# Side-chain replacements in a minibinder against ElaA

The target was the ElaA protein of Halolactibacillus, or possibly one domain of it. Its site combined helices, strands and several loops, and was addressed by a 69-residue minibinder.

Target sequence: MSWHVKTFQDLSPHKWYEIAKLRSDVFIVEQTSAYHEFDDLDQQSLHLYYEDEGKVVSYCRIIPEGYVYSEATISRVIVKKSHRKTGLGKQLLKRAVEVASEADTKSIQIQAEQYLTEFYQGFGFEVISEPYLDCDIYHVDMIRRRKDVSSQTI

Starting binder sequence: RVEILEIIEFDDENGLFDYLDAWEEAYRSVRRLRRRYRERGDDDIENIQPSLRRDEGRIILIIERIRRR

Predicted starting complex, target first:
């Protein structure tokens, strides 16, 4: 049982296929939404996942600064149903924030389902937008600000 | 006004439930209810939305509609 962080180039074809299938099962099949799950951002992203007995059971994508927002972002957050109620979602977000923030030197912005704002607030995110509809569920934008900034320098 | 359309409870006696554990049911229930209301000719479906509460040993997913009247 192990956590992995891979660039797109470091994923084997078999691992990428497994991840792509998992994302399709969750976001296309279960959501019954006709949208472009694969948006050409995967090639520029880090892929964070947890393996249990060689299978990916938890996953997210970390997109660097400048592609979607000025800040880094985390998307495609998945915990397999088989690993429900184990705290794995909290562990996934903790690791994703550690990786994306690069020791709190970088801010992170996300699009979050509105009903999950309390969960993300537990990782230091704060709401920065009005609610808006996306995939039939209201979402908000949230930001986790980097630490090192002070207005009283020099 | 808040109109409660459905309540789904999850057991969380061990305290290890996190909010992502309700994700699949939230999307499924919202979409099912929106489809049902649309088929009945009710076009006020955008405000059919999930909310989540923790209540001692339980997680409660509520599908509700906020009507402005």

The site included a stretch from R84 to K90, offering basic side chains and accessible backbone, the acidic E30, E113 and D136, and nonpolar surfaces at Y115, L116, F119 and I137. Every effect on binding described here came from computed scoring of modelled structures, not from experiment. Each design was compared with the baseline, the best design up to that point.

## D11→E and F17→L

Replacing D11 in the binder's first strand with glutamate and loop residue F17 with leucine had a strongly negative predicted effect. Both had engaged target K85, D11 through a backbone hydrogen bond and F17 through packing. The new design could not be placed reliably on the target, so its contacts offered no explanation.

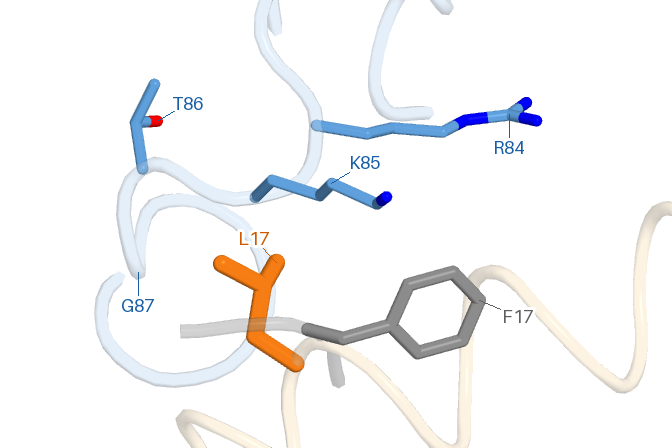
F17→L beside target R84 to G87, with the old side chain gray, the new one orange and target residues blue. Throughout, dashed lines are the polar contacts of just the one model drawn; a bond that most other predictions lack is treated as absent in the text.

## R34→N and L52→V

The predicted effect of R34→N in the binder's helix and L52→V in its second strand was negative. Asparagine still hydrogen-bonded to target D136 but, being neutral, could not keep arginine's salt bridge. Valine continued to rest against target Y115. The missing charge was a plausible cause, although binder D18 and Y19 also lost contacts.

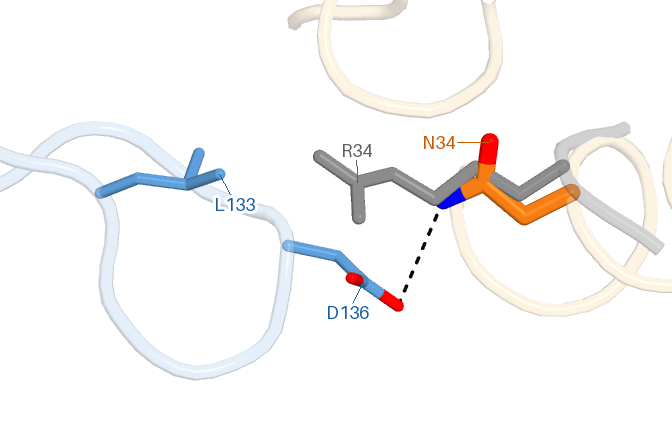
R34→N with target L133 and D136.

## L16→E and W23→Q

Together, L16→E in the loop and W23→Q in the helix had a strongly positive predicted effect. Binder E16 kept the backbone hydrogen bond with target G87 and added one with T86. Glutamine gave up tryptophan's packing against target V26, F27 and Q31, retained the hydrogen bond to E113 and met L116. Nearby, binder D18 gained a salt bridge with target K90. A more acidic loop may have suited this basic stretch, but neither replacement was tested alone. Both entered the baseline.

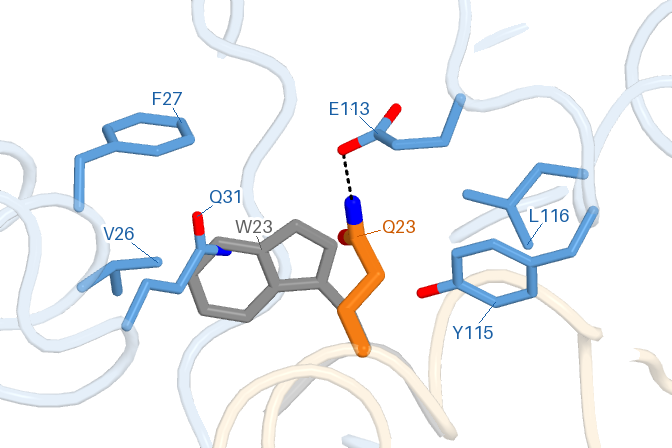
W23→Q among target V26, F27, Q31, E113 and L116.

## D18→V, Y27→R and R34→K

Combining D18→V in the loop with Y27→R and R34→K in the helix gave a negative predicted effect. Aspartate had hydrogen-bonded to the backbone of target G89 and K90 and paired with K90's charge. Valine made no lasting contact, and binder E16 lost its backbone bonds too. Arginine formed a salt bridge with target E113, while lysine preserved the one with D136, so the loosened loop seemed the likeliest cause. The baseline stood.

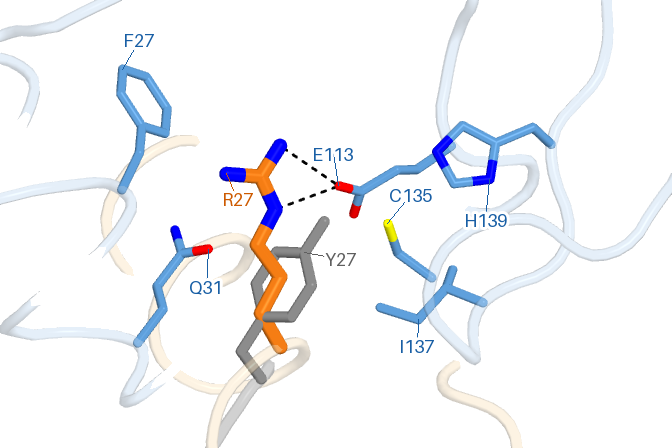
Y27→R near target Q31, E113 and I137.

## E24→P and R34→K

For the helix replacements E24→P and R34→K, the predicted effect was positive. Glutamate had formed salt bridges with target K81 and R84 but lay close to the like-charged E30. Proline packed against target E30 and R84 without carrying a charge, and relief of that repulsion may have outweighed the lost bridges. Lysine maintained the salt bridge to target D136 and also bonded to its backbone. Either could have contributed, and both were carried forward.

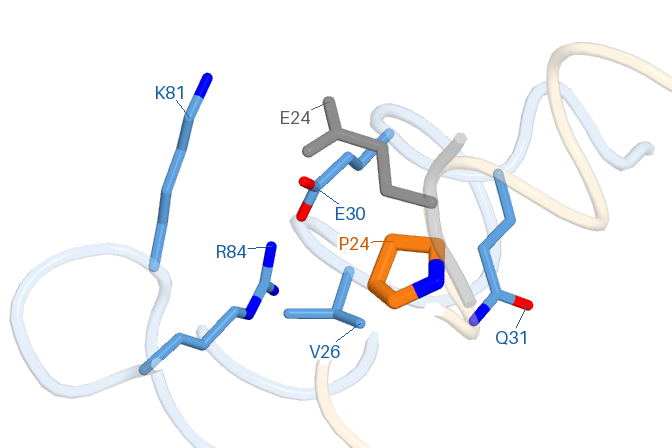
E24→P with target E30, K81 and R84.

## Q23→R, R31→V and L52→I

A positive predicted effect followed Q23→R and R31→V in the helix and L52→I in the second strand. By this stage binder Q23 only grazed the target. Arginine, longer and cationic, formed a salt bridge with target E113, hydrogen-bonded to the V77 backbone and lay against L116. These gains plausibly offset the losses at binder position 31, where valine surrendered hydrogen bonds and a salt bridge to target D136. Isoleucine kept the contact with target Y115. This design became the baseline.

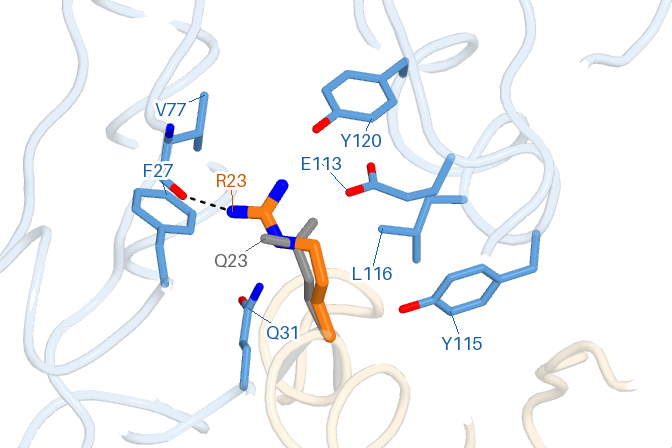
Q23→R among target V77, E113, Y115 and L116.

## F10→L, Y19→L and I52→V

The design with F10→L and I52→V in the strands and Y19→L in the helix had a negative predicted effect. Binder L10 gained a backbone hydrogen bond to target K85, position 19 shifted its packing from target E118 to F119, and valine still met target Y115. Each side chain became smaller, which may have loosened the fit, but the contacts showed no clear cause. None was retained.

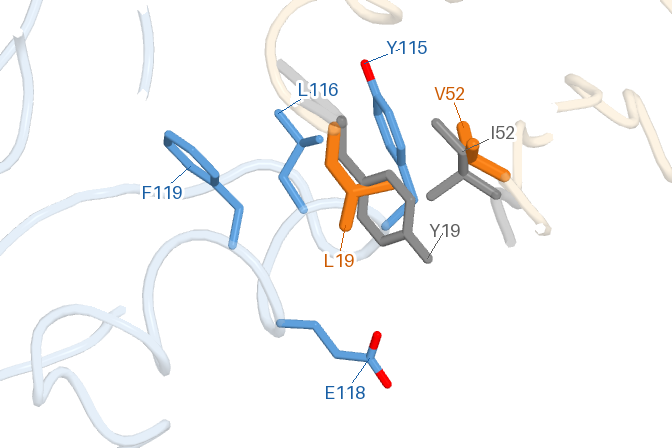
Y19→L and I52→V with target Y115, L116, E118 and F119.

## R28→K and P50→D

With R28→K in the helix and P50→D in the second strand, the predicted effect was negative. Lysine lost arginine's packing against target T32. Proline had touched both Y115 and I137 of the target, whereas aspartate reached only Y115, and its charge probably suited that nonpolar surface poorly. Binder R23, Y27 and K34 also shed contacts, and the baseline was kept.

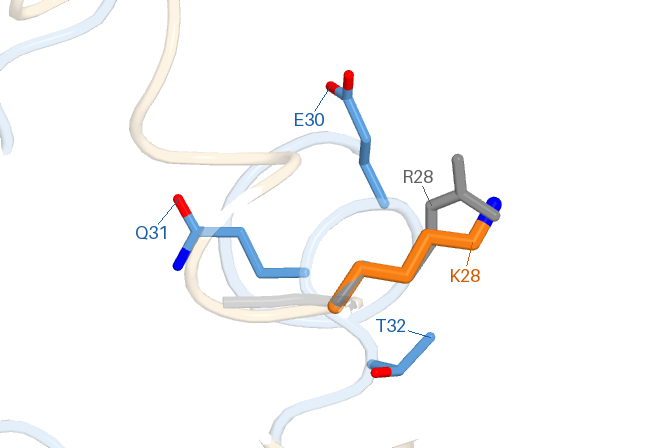
R28→K beside target E30, Q31 and T32.

## D21→R and P24→E

The helix pair D21→R and P24→E produced a large negative predicted effect. Aspartate had lain against target R84 and hydrogen-bonded to the K85 backbone. Arginine lost that bond and brought a positive charge beside R84, while glutamate restored the negative charge near target E30. Repulsion at both positions was a reasonable explanation, and binder loop residues 16 to 18 lost contacts as well. The pair was dropped.

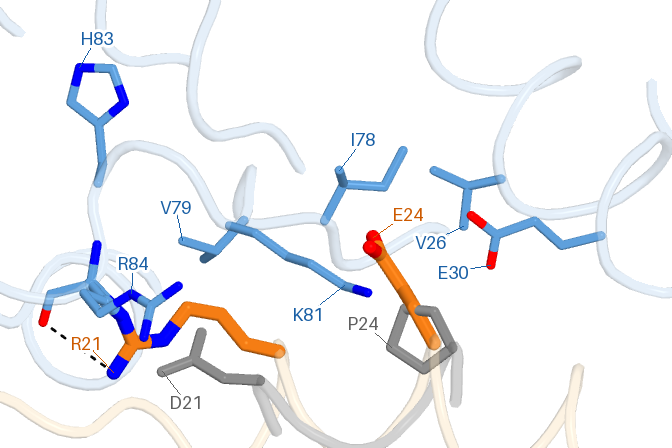
D21→R and P24→E near target V26, E30, K81 and R84.

## Y27→W, R28→H and I48→Y

The predicted effect was negative for Y27→W and R28→H in the helix with I48→Y in the second strand. Tryptophan preserved tyrosine's packing and its hydrogen bond to target E113, but touched H139 without bonding to it. Histidine lay against target Q31 and T32, and binder position 48 stayed peripheral. Binder N47 also lost its bond to target Y138. The added packing apparently did not repay the lost hydrogen bonds, and the baseline remained.

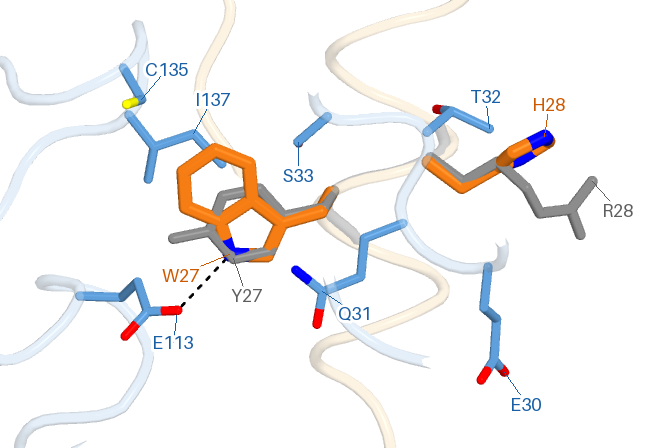
Y27→W and R28→H with target Q31, T32, E113 and I137.

## R23→T and P24→Y

Introducing R23→T and P24→Y at adjacent helix positions had a strongly negative predicted effect. Threonine, short and neutral, lost arginine's salt bridge to target E113 and its bond to the V77 backbone. Tyrosine, despite its size, only brushed target E30 and R84, where proline had packed. Binder Y27 and R28 lost contacts too, suggesting a wider disturbance along the helix. Neither replacement was kept.

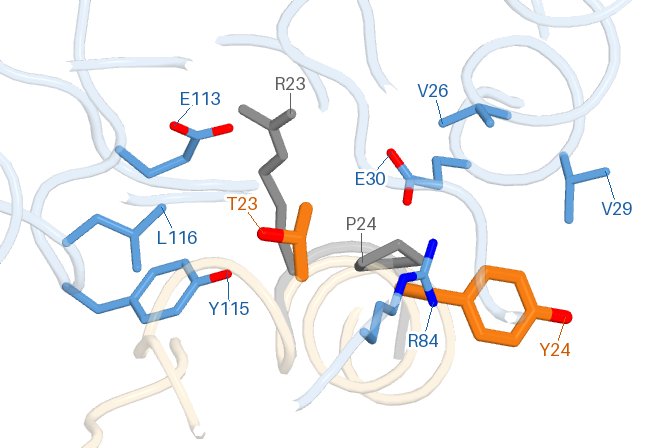
R23→T and P24→Y among target E30, R84, E113 and L116.

## F17→Y and P50→I

Loop replacement F17→Y and strand replacement P50→I together had a negative predicted effect. Tyrosine still lay against target K85, and isoleucine against target Y115 and I137, so the direct contacts did not explain the result. The cost may have been indirect: binder E46 lost its packing with target L133 and came near the like-charged D136. The design was set aside.

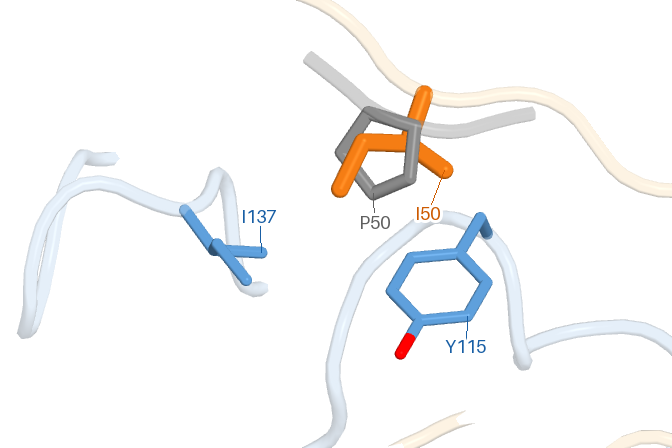
P50→I with target Y115 and I137.

## F10→K and S51→L

In the strands, F10→K and S51→L gave a negative predicted effect. Phenylalanine had only skimmed target K85, and lysine found no stable partner. Serine and leucine alike made marginal contact with target Y115. These small differences left the result unexplained, and the baseline was unchanged.

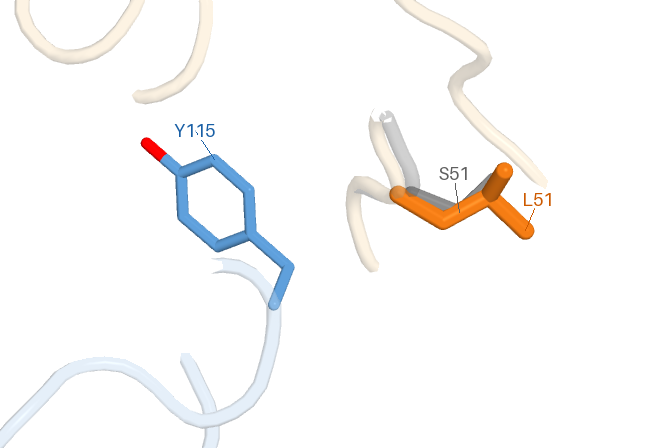
S51→L beside target Y115.

## D21→W and N47→Q

A strongly negative predicted effect accompanied D21→W in the helix and N47→Q in the following loop. Glutamine preserved the hydrogen bond to target Y138. Tryptophan stayed against target R84 but lost aspartate's bond to the K85 backbone, and the salt bridge between binder D18 and target K90 disappeared. As with D21→R, this suggested a preference for a small acidic residue here. The pair was not carried forward.

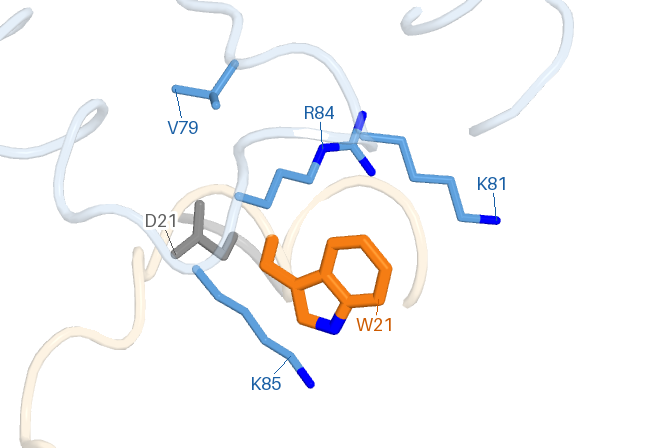
D21→W near target V79, K81, R84 and K85.

## E16→H, R28→A and I52→H

Spread across loop, helix and strand, E16→H, R28→A and I52→H had a large negative predicted effect. Binder H16 kept glutamate's contacts, A28 met target Q31 in place of T32, and binder H52 added a bond to the target Y115 backbone. These changes did not account for so large a decline. Packing lost elsewhere may have mattered more, as binder Y19, L20 and A26 parted from target E118, V77 and Y115, respectively. The baseline held.

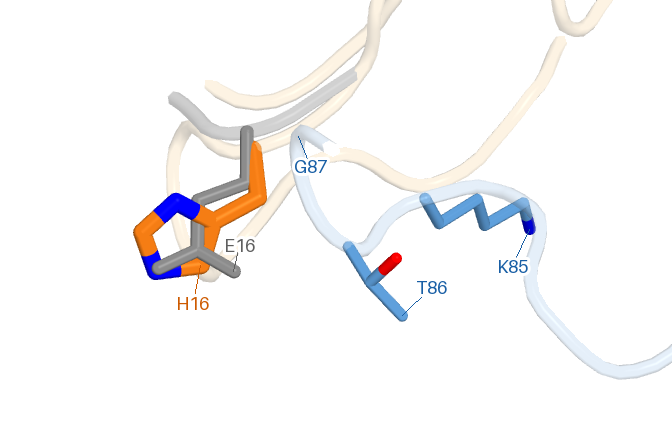
E16→H with target K85, T86 and G87.

## D18→Y and S51→Y

Placing tyrosine at both D18 in the binder's loop and S51 in its second strand had a negative predicted effect. Position 51 remained at the fringe of the interface. Binder Y18 packed along target K85 to G87 but lost aspartate's bonds to the G89 and K90 backbone. Binder E16 took over the salt bridge with target K90 while losing its own bond to G87, suggesting that charge pairing could not substitute for backbone recognition. Neither replacement was adopted.

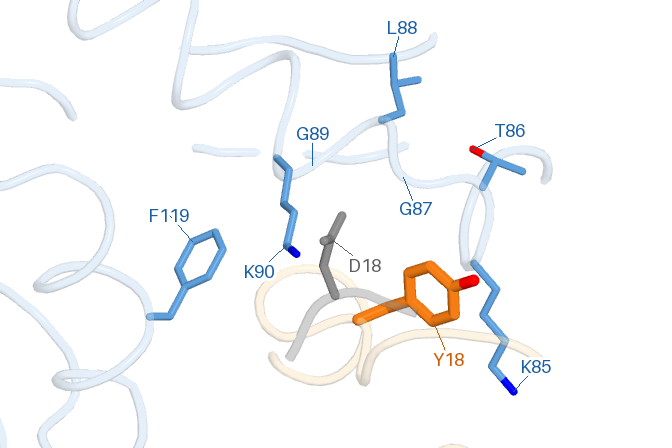
D18→Y beside target K85 to K90 and F119.

## The resulting binder and the preferences of ElaA

The best design was the baseline established by Q23→R, R31→V and L52→I. Relative to the start it carried L16→E, W23→R, E24→P, R31→V, R34→K and L52→I. Their combined predicted effect was strongly positive, and the interface was modelled with confidence.

Final binder sequence: RVEILEIIEFDDENGEFDYLDARPEAYRSVVRLKRRYRERGDDDIENIQPSIRRDEGRIILIIERIRRR

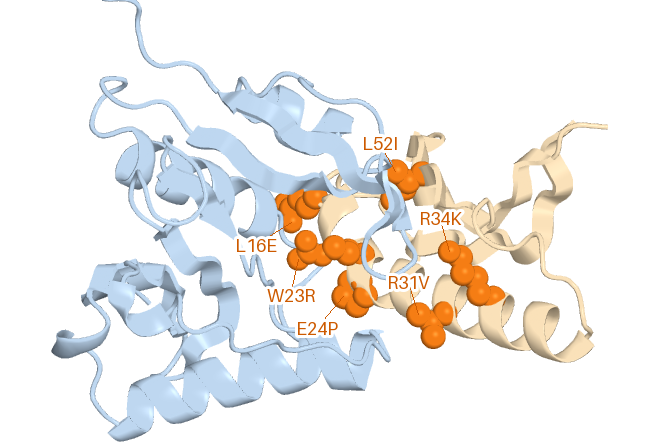
The whole final complex, with the target pale blue, the binder pale orange and side chains that differ from the start as orange spheres.

Because replacements always came in groups, preferences at single positions remained inferences. Along the target's basic stretch from R84 to K90, the predictions favored aspartates at binder positions 18 and 21, whose short side chains accepted hydrogen bonds from the target backbone, supported by backbone pairing at position 16. In the helix they favored arginine at 23 for target E113 and V77, compact and neutral proline at 24 beside target E30, tyrosine at 27 for target E113 and H139, and a cation at 34 for target D136.

Nonpolar packing came from binder L20 against target V77 and F119, binder P50 against target Y115 and I137, and binder I52 against target Y115, while binder N47 and Q49 hydrogen-bonded to target Y138. The predictions disfavored designs that placed like charges beside target E30 or R84, exchanged the binder's D18 or D21 for nonpolar or bulky residues, removed the positive charge at 23 or 34, or put polar side chains at 50 or 52.